A helix-borne phenylalanine, with a second one a turn away, is the landmark of this site on a DUF493 domain-containing protein from Sphingobacteriaceae. The binder is a nanobody. All structures and binding outcomes here are predicted, not measured.

Target: MSELNNNINIEDIQDGDNNKDFYTNFREKLIAVEKFPSLYKFKFIVKADLEKIAQVKQVFTHASTKYAEKESSGGKYKSITVETFVNNADEVIDYYKEVSKIESVIML

Starting nanobody: QLQLVESGGGLVQAGGSMRLSCAASRNSNLPVVGWHRQAPGKQRELVAKIILGVTLNADSVKGRFTISRDNTKNTVYLQMNSLKVEDTAVYYCAAIDEDDFELYWGQGTQVTVSS

Computed backbone of the complex, before any changes:
Amino acid sequence: MSELNNNINIEDIQDGDNNKDFYTNFREKLIAVEKFPSLYKFKFIVKADLEKIAQVKQVFTHASTKYAEKESSGGKYKSITVETFVNNADEVIDYYKEVSKIESVIML
Amino acid sequence: QLQLVESGGGLVQAGGSMRLSCAASRNSNLPVVGWHRQAPGKQRELVAKIILGVTLNADSVKGRFTISRDNTKNTVYLQMNSLKVEDTAVYYCAAIDEDDFELYWGQGTQVTVSS
């Protein structure tokens, strides 16, 4: 008999994403609400782990890129805001897809 | 410090509809909100969530349940249609608070679907 599990984490909220349906719907939303080209702000939540933070930053190589970081009150997580120039919705999605390859990163 | 309070649960006949509400304790932007449920003796499972402005539903409720939010009321909703006995569970609201990036849970509201 499986025990009830009360240790649901921030990563568990990410579970169950359907990558195909998610990005299809997200692209439509981006086109509807954003005006490209633009400076787009990404926000990610990661465990407060310097290696994970560096991995997220390595995805963004455009010269316009700026970062802001904030620690959670318990020190367990960090948010990383990345502002960078993008030409269209597909570039935004490409950035999210690259960051999604990094374990335990939550896209906001 | 964020508190989530679910309401709207109760007894409903199969085929019926019910709307759950989740009130947040302060006027804040909640970048991730969701509903989970836990039936007796089972693990808590995702029902629906909103992330990056996109709604996602678990396969078991796709086409029947709709998550929505009203930021002017700091409230997240779960509209449940075509209810089945297997939807019987305690339903929990969950959210990530943008101020501290912590995961918060409500206390849950019981939904009982009778045949």
């Amino acid at each position: 008999m499986s025990e009830l599990n009360n240790n649901i984490n921030i990563e568990d909220i990410q579970d169950g994403d359907n990558n195909k349906d998610f990005y299809t719907n997200f692209r439509e939303k981006l086109i509807a609400v954003e005006k490209f080209p633009s400076l787009y702000k990404f926000k990610f939540i990661v465990k407060a782990d310097l290696e994970k933070i560096a991995q997220v930053k390595q995805v963004f190589t455009h010269a316009s890129t700026k970062y802001a970081e904030k620690e959670s009150s318990g020190g367990k997580y960090k948010s990383i805001t990345v502002e960078t120039f993008v030409n269209n919705a597909d570039e935004v999605i490409d950035y999210y897809k690259e960051v999604s390859k990094i374990e335990s990163v939550i896209m906001l | 410090q964020l508190q989530l309070v679910e309401s709207g649960g109760g007894l409903v006949q199969a085929g019926g509809s019910m709307r759950l509400s989740c009130a947040a304790s302060r006027n804040s932007n909640l970048p991730v909100v969701g509903w989970h449920r836990q039936a007796p003796g089972k693990q808590r499972e995702l029902v629906a969530k909103i992330i990056l402005g996109v709604t996602l539903n678990a396969d078991s409720v796709k086409g029947r349940f709709t998550i929505s939010r009203d930021n002017t009321k700091n409230t997240v909703y779960l509209q449940m249609n075509s209810l089945k006995v297997e939807d019987t569970a305690v339903y929990y609201c969950a959210a990530i608070d943008e101020d501290d990036f912590e995961l918060y849970w409500g206390q849950g509201t019981q939904v009982t679907v009778s045949s």

Numbering runs sequentially along each chain, not by an antibody scheme. Initially, the binder's CDR2 residues L52, V54 and L56 gather around target F22, with L52 and V54 also reaching F26. In CDR3, F101 lies against the target's strands, E102 hydrogen-bonds to target S72, and L103 meets target I8, N9 and I13. Each candidate is built on and compared with the best design so far, the baseline.

The I51->T + G53->A candidate shows a large loss in predicted binding. In the baseline, CDR2's I51 grazes target F22 and M107, and G53 grazes K29. The variant has no reliable bound pose, which such light contacts hardly explain. A polar threonine or the loss of glycine's flexibility may disturb the loop.

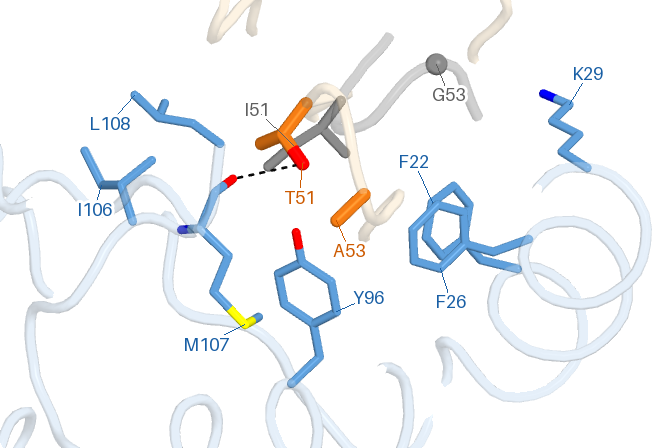
I51->T + G53->A near target F22, K29 and M107, with old side chains gray, new ones orange and target residues blue. The close-ups each come from a single predicted structure, whose polar contacts are dashed; some don't hold up in repeat predictions, and the text doesn't count them.

With I51->V + L56->T + L103->I, predicted binding improves. V51 keeps its light contacts, and T56 only brushes target F22, where leucine rested firmly. In CDR3, I103 keeps target I13 but trades I8 and N9 for I10 and Y77. Hydrogen bonds also appear from binder H36 to the target's D12 backbone and from binder E102 to S73. Isoleucine may fit this hydrophobic patch better, but no substitution is isolated. All three enter the baseline.

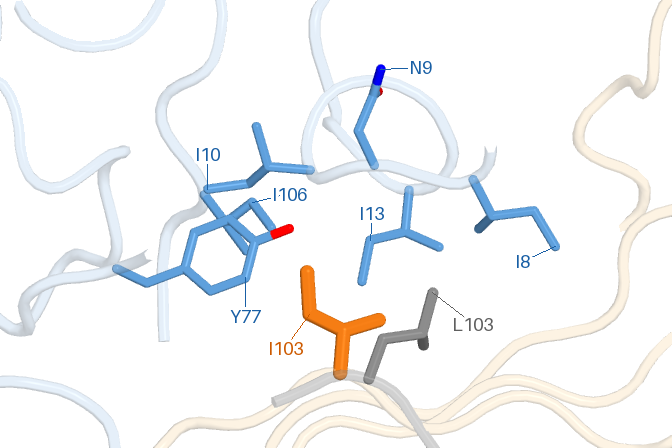
L103->I among target I8, N9, I10, I13 and Y77.

The modelled interface for A94->L is better than the baseline's. At the base of CDR3, alanine scarcely reaches target I13, whereas leucine sits against both I8 and I13, plausibly filling a greasy gap. Binder V51 also settles onto target F22. L94 is carried forward.

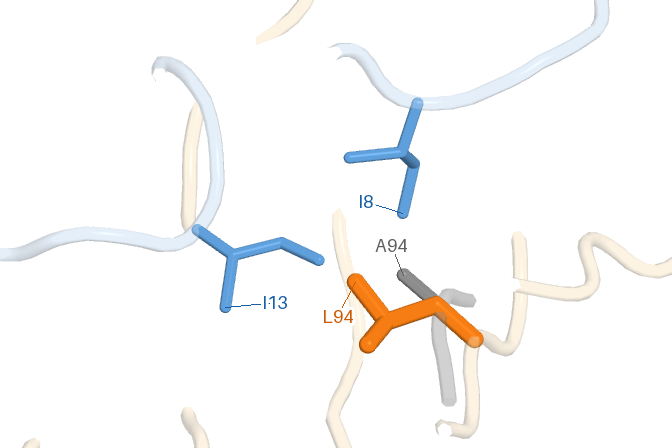
A94->L beside target I8 and I13.

In silico, affinity for K49->N + V51->T + V54->Q declines sharply. In the baseline's CDR2, K49 hydrogen-bonds to the backbone of target I13, V51 rests on F22, and V54 contacts F22, N25, F26 and K29. The variant cannot be placed with confidence. Shortening the lysine and putting polar groups beside aromatic rings could both contribute.

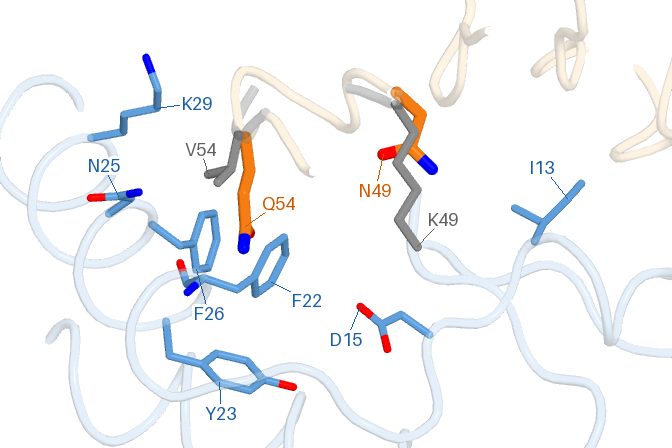
V54->Q and K49->N, overlaid on the baseline pose, near target I13, D15, F22 and F26.

Modelled binding after L52->I + E102->T + I103->E moves steeply downward. Binder L52 normally nestles among target F22, F26, Y96, M107 and L108, E102 bonds to the S72–G74 loop, and I103 lies on I13 and Y77. No dependable pose remains. A charge on that last hydrophobic patch is one suspect, though the substitutions cannot be separated.

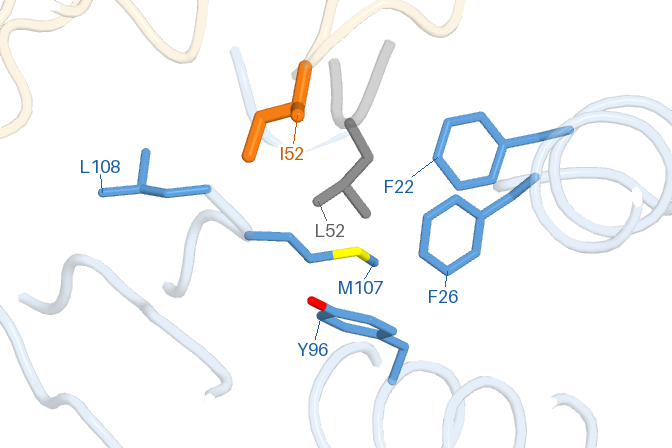
L52->I, overlaid on the baseline pose, among target F22, F26, Y96, M107 and L108.

For T56->L + F101->L + I103->R, the result is a large predicted loss. L56 regains its hold on target F22, and L101 stays on the strands, exchanging K70 and L108 for Y77 and K78. R103 leaves target I13 and Y77 to hydrogen-bond with N5. The pose shifts, and binder D100 loses its backbone bond to target S73. Arginine may be too polar for the patch isoleucine covers.

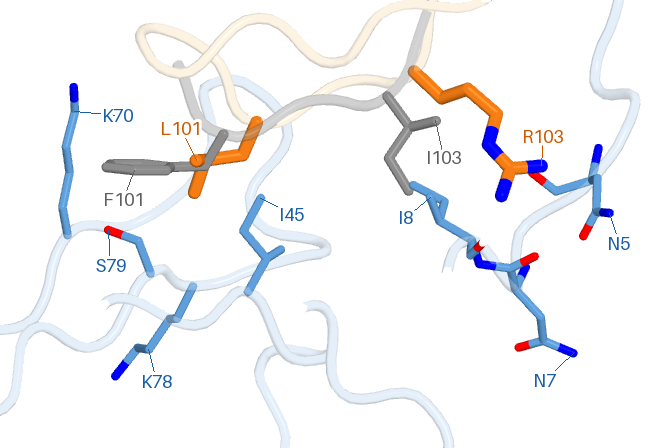
F101->L and I103->R with target N5, I8, I45, K70, K78 and S79.

With V54->W, predicted binding deteriorates severely. Valine fits against the target helix from F22 to K29, while tryptophan yields no convincing complex. Both are hydrophobic, so the likely problem is too much bulk.

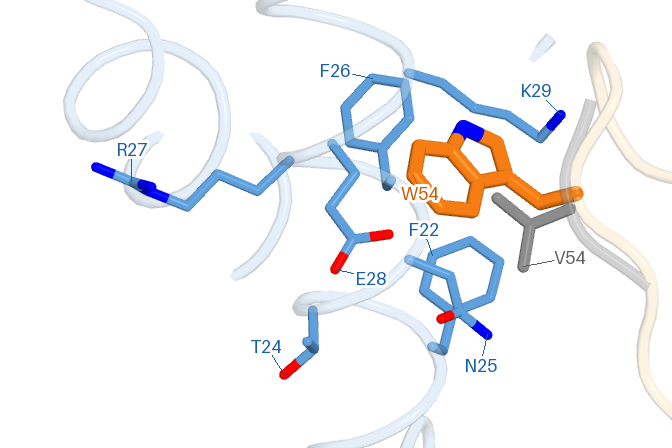
V54->W, overlaid on the baseline pose, against target F22, N25, F26 and K29.

The modelled interface for V51->A is about as good as the baseline's. Alanine only skims target F22, and binder I96 loses target I13, suggesting that neither contact is essential. The baseline keeps V51.

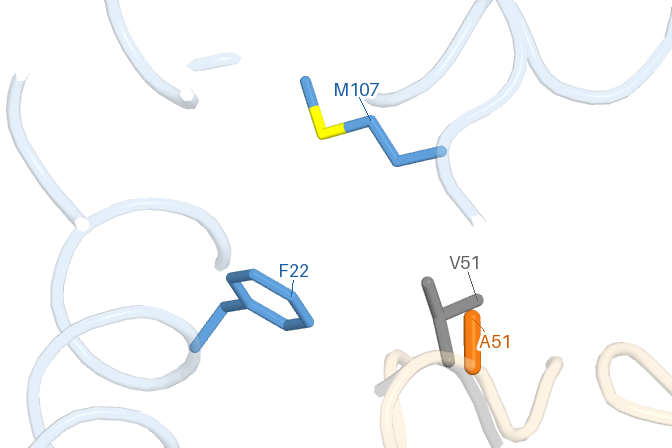
V51->A near target F22 and M107.

Computed affinity for I96->G falls far below the baseline's. This CDR3 isoleucine bridges target I13, I45, I106 and L108, while glycine makes no lasting contact. The pose shifts, and binder E102 loses its bond to the target's S73 backbone. Removing the side chain probably leaves a cavity and loosens the loop.

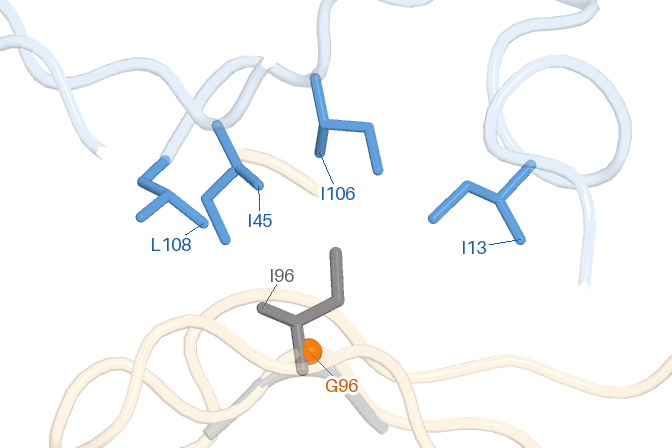
I96->G among target I13, I45, I106 and L108.

After L52->N + I103->L, predicted binding drops a long way. No trustworthy pose replaces the one with L52 in the target's aromatic pocket and I103 on I13 and Y77. Since the starting design docks with L103, suspicion falls mainly on asparagine, whose amide is costly to bury among nonpolar groups.

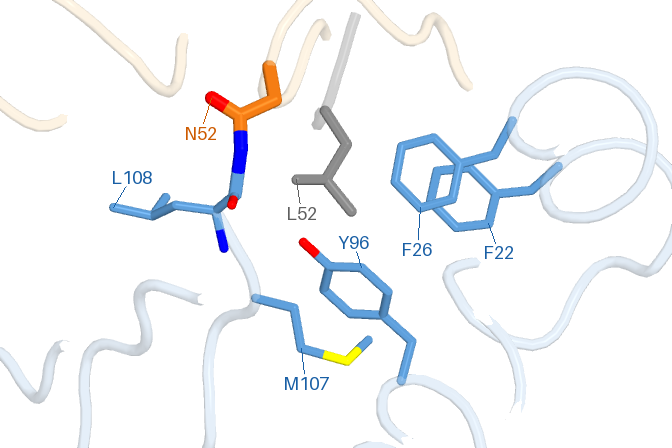
L52->N among target F22, F26, Y96, M107 and L108.

The D100->Q + E102->S candidate gives a loss in predicted binding. Binder D100 pairs backbone to backbone with target S73, and E102 hydrogen-bonds to S72 and the backbone of S73 and G74. Their replacements merely brush this loop. Serine is probably too short to stand in for glutamate, although Q100 may share the blame.

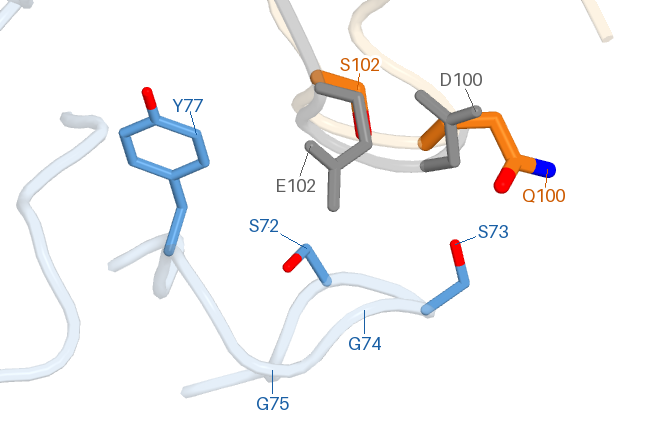
D100->Q + E102->S beside target S72, S73 and G74.

With L52->V + V54->E, expected binding deteriorates greatly. In the baseline, both CDR2 residues press on target F22 and F26, but the variant finds no well-defined pose. Valine may underfill the leucine's pocket, and glutamate brings a charge up against the aromatic rings. Either or both could be responsible.

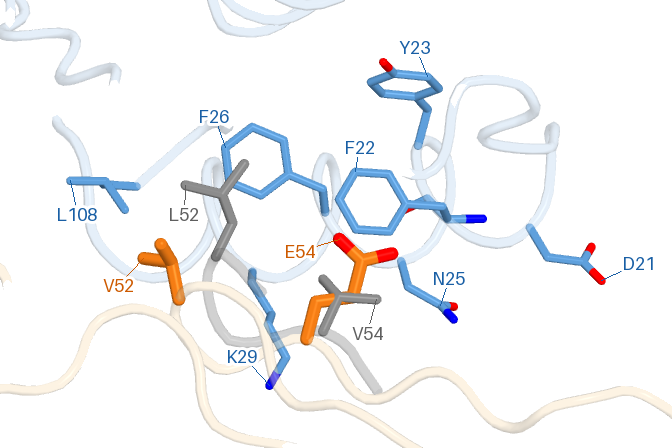
L52->V + V54->E, overlaid on the baseline pose, near target F22, N25, F26, K29 and L108.

The modelled interface for E102->Y is far worse than the baseline's. Tyrosine lies against target S72 and S73 and keeps the G74 backbone bond, but the hydrogen bonds to S72 and S73 disappear, including the one from binder D100. This loop seems to prefer a carboxylate, which can accept several hydrogen bonds, to a ring.

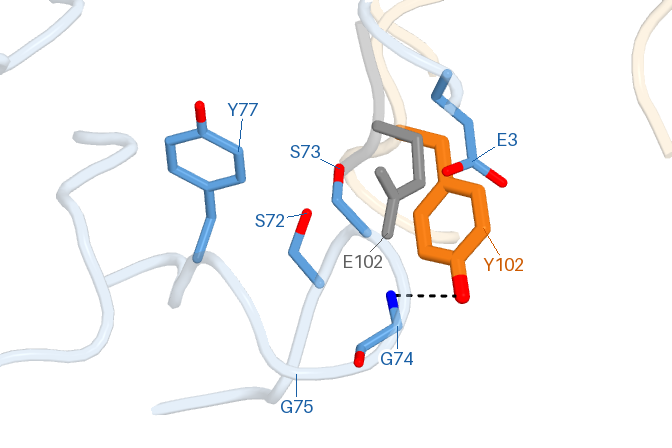
E102->Y beside target S72, S73, G74 and Y77.

In silico, affinity for F101->E declines steeply. Phenylalanine covers target I45, K70, S72, S79 and L108, while glutamate leaves the binder without a credible pose. Despite the nearby lysines, this spot apparently needs a nonpolar side chain.

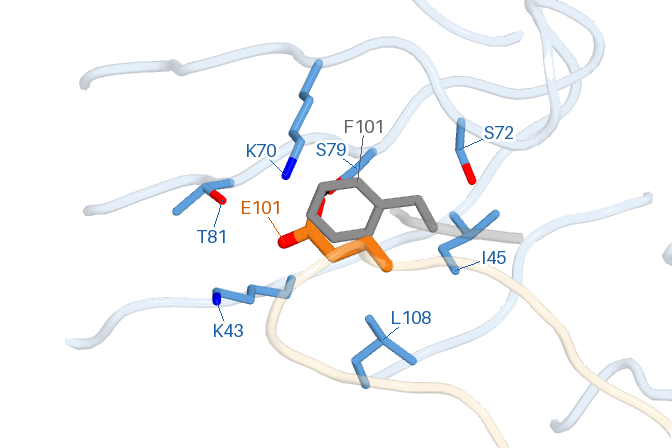
F101->E near target K43, I45, K70 and L108.

Modelled binding after T56->L + F101->V moves upward. L56 rests on target N19 and F22, where threonine only grazed D15 and F22. V101 gives up target L108 but adds E71 and K78, and binder V32 picks up L108. The backbone of binder D99 also bonds to target K70. A compact valine may seat CDR3 closer to the strands, but either substitution could drive the gain. Both join the baseline.

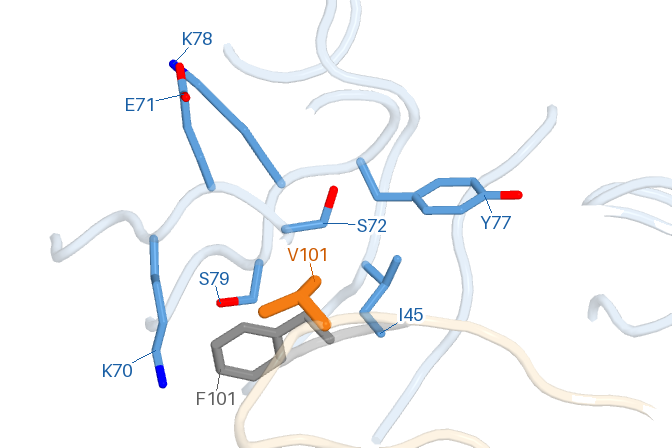
F101->V against target I45, K70, E71, S72, K78 and S79.

For Y104->F, the predicted result is parity with the baseline. Neither ring at this CDR3 position holds a steady contact with the target, so the hydroxyl appears dispensable. Y104 stays.

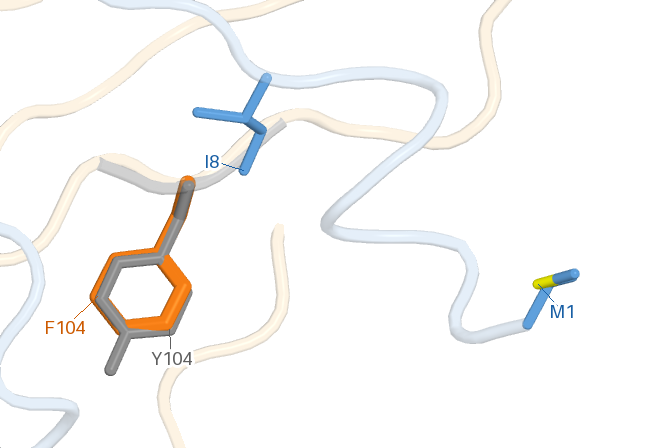
Y104->F with target M1 and I8.

The best design overall is the T56->L + F101->V candidate. It differs from the start by I51->V + A94->L + F101->V + L103->I, with position 56 back at leucine. Its interface is confidently modelled, and its predicted binding is far better than the start's.

Final nanobody: QLQLVESGGGLVQAGGSMRLSCAASRNSNLPVVGWHRQAPGKQRELVAKIVLGVTLNADSVKGRFTISRDNTKNTVYLQMNSLKVEDTAVYYCLAIDEDDVEIYWGQGTQVTVSS

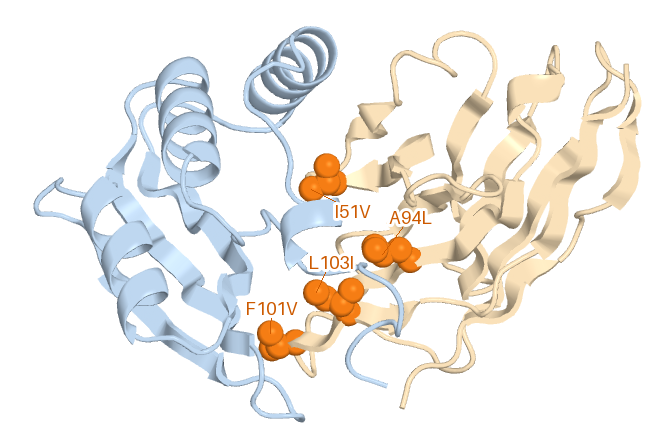
The whole final complex, with the target pale blue, the binder pale orange and the side chains that differ from the start as orange spheres.

The predictions favor a binder that covers this target's hydrophobic patches with aliphatic side chains of modest size. In CDR2, that means leucine at 52 for the pocket of target F22, F26, Y96 and L108, and valine at 54 against the helix. Binder L56 flanks F22, position 51 accepts valine or alanine, and K49 reaches the target's I13 backbone and D15. In CDR3, the favored set is L94 and I103 around target I13, I96 against I106 and L108, and a nonpolar residue such as valine at 101 on the strands. The main polar anchor is binder E102, hydrogen-bonded to the target's S72–G74 loop.

The predictions disfavor tryptophan at binder position 54, glycine at 96, glutamate at 101 and tyrosine at 102, each tested alone. Polar or charged residues at 51, 52, 54 and 103, and any replacement tried for L52, also look risky, though that evidence comes only from combined substitutions.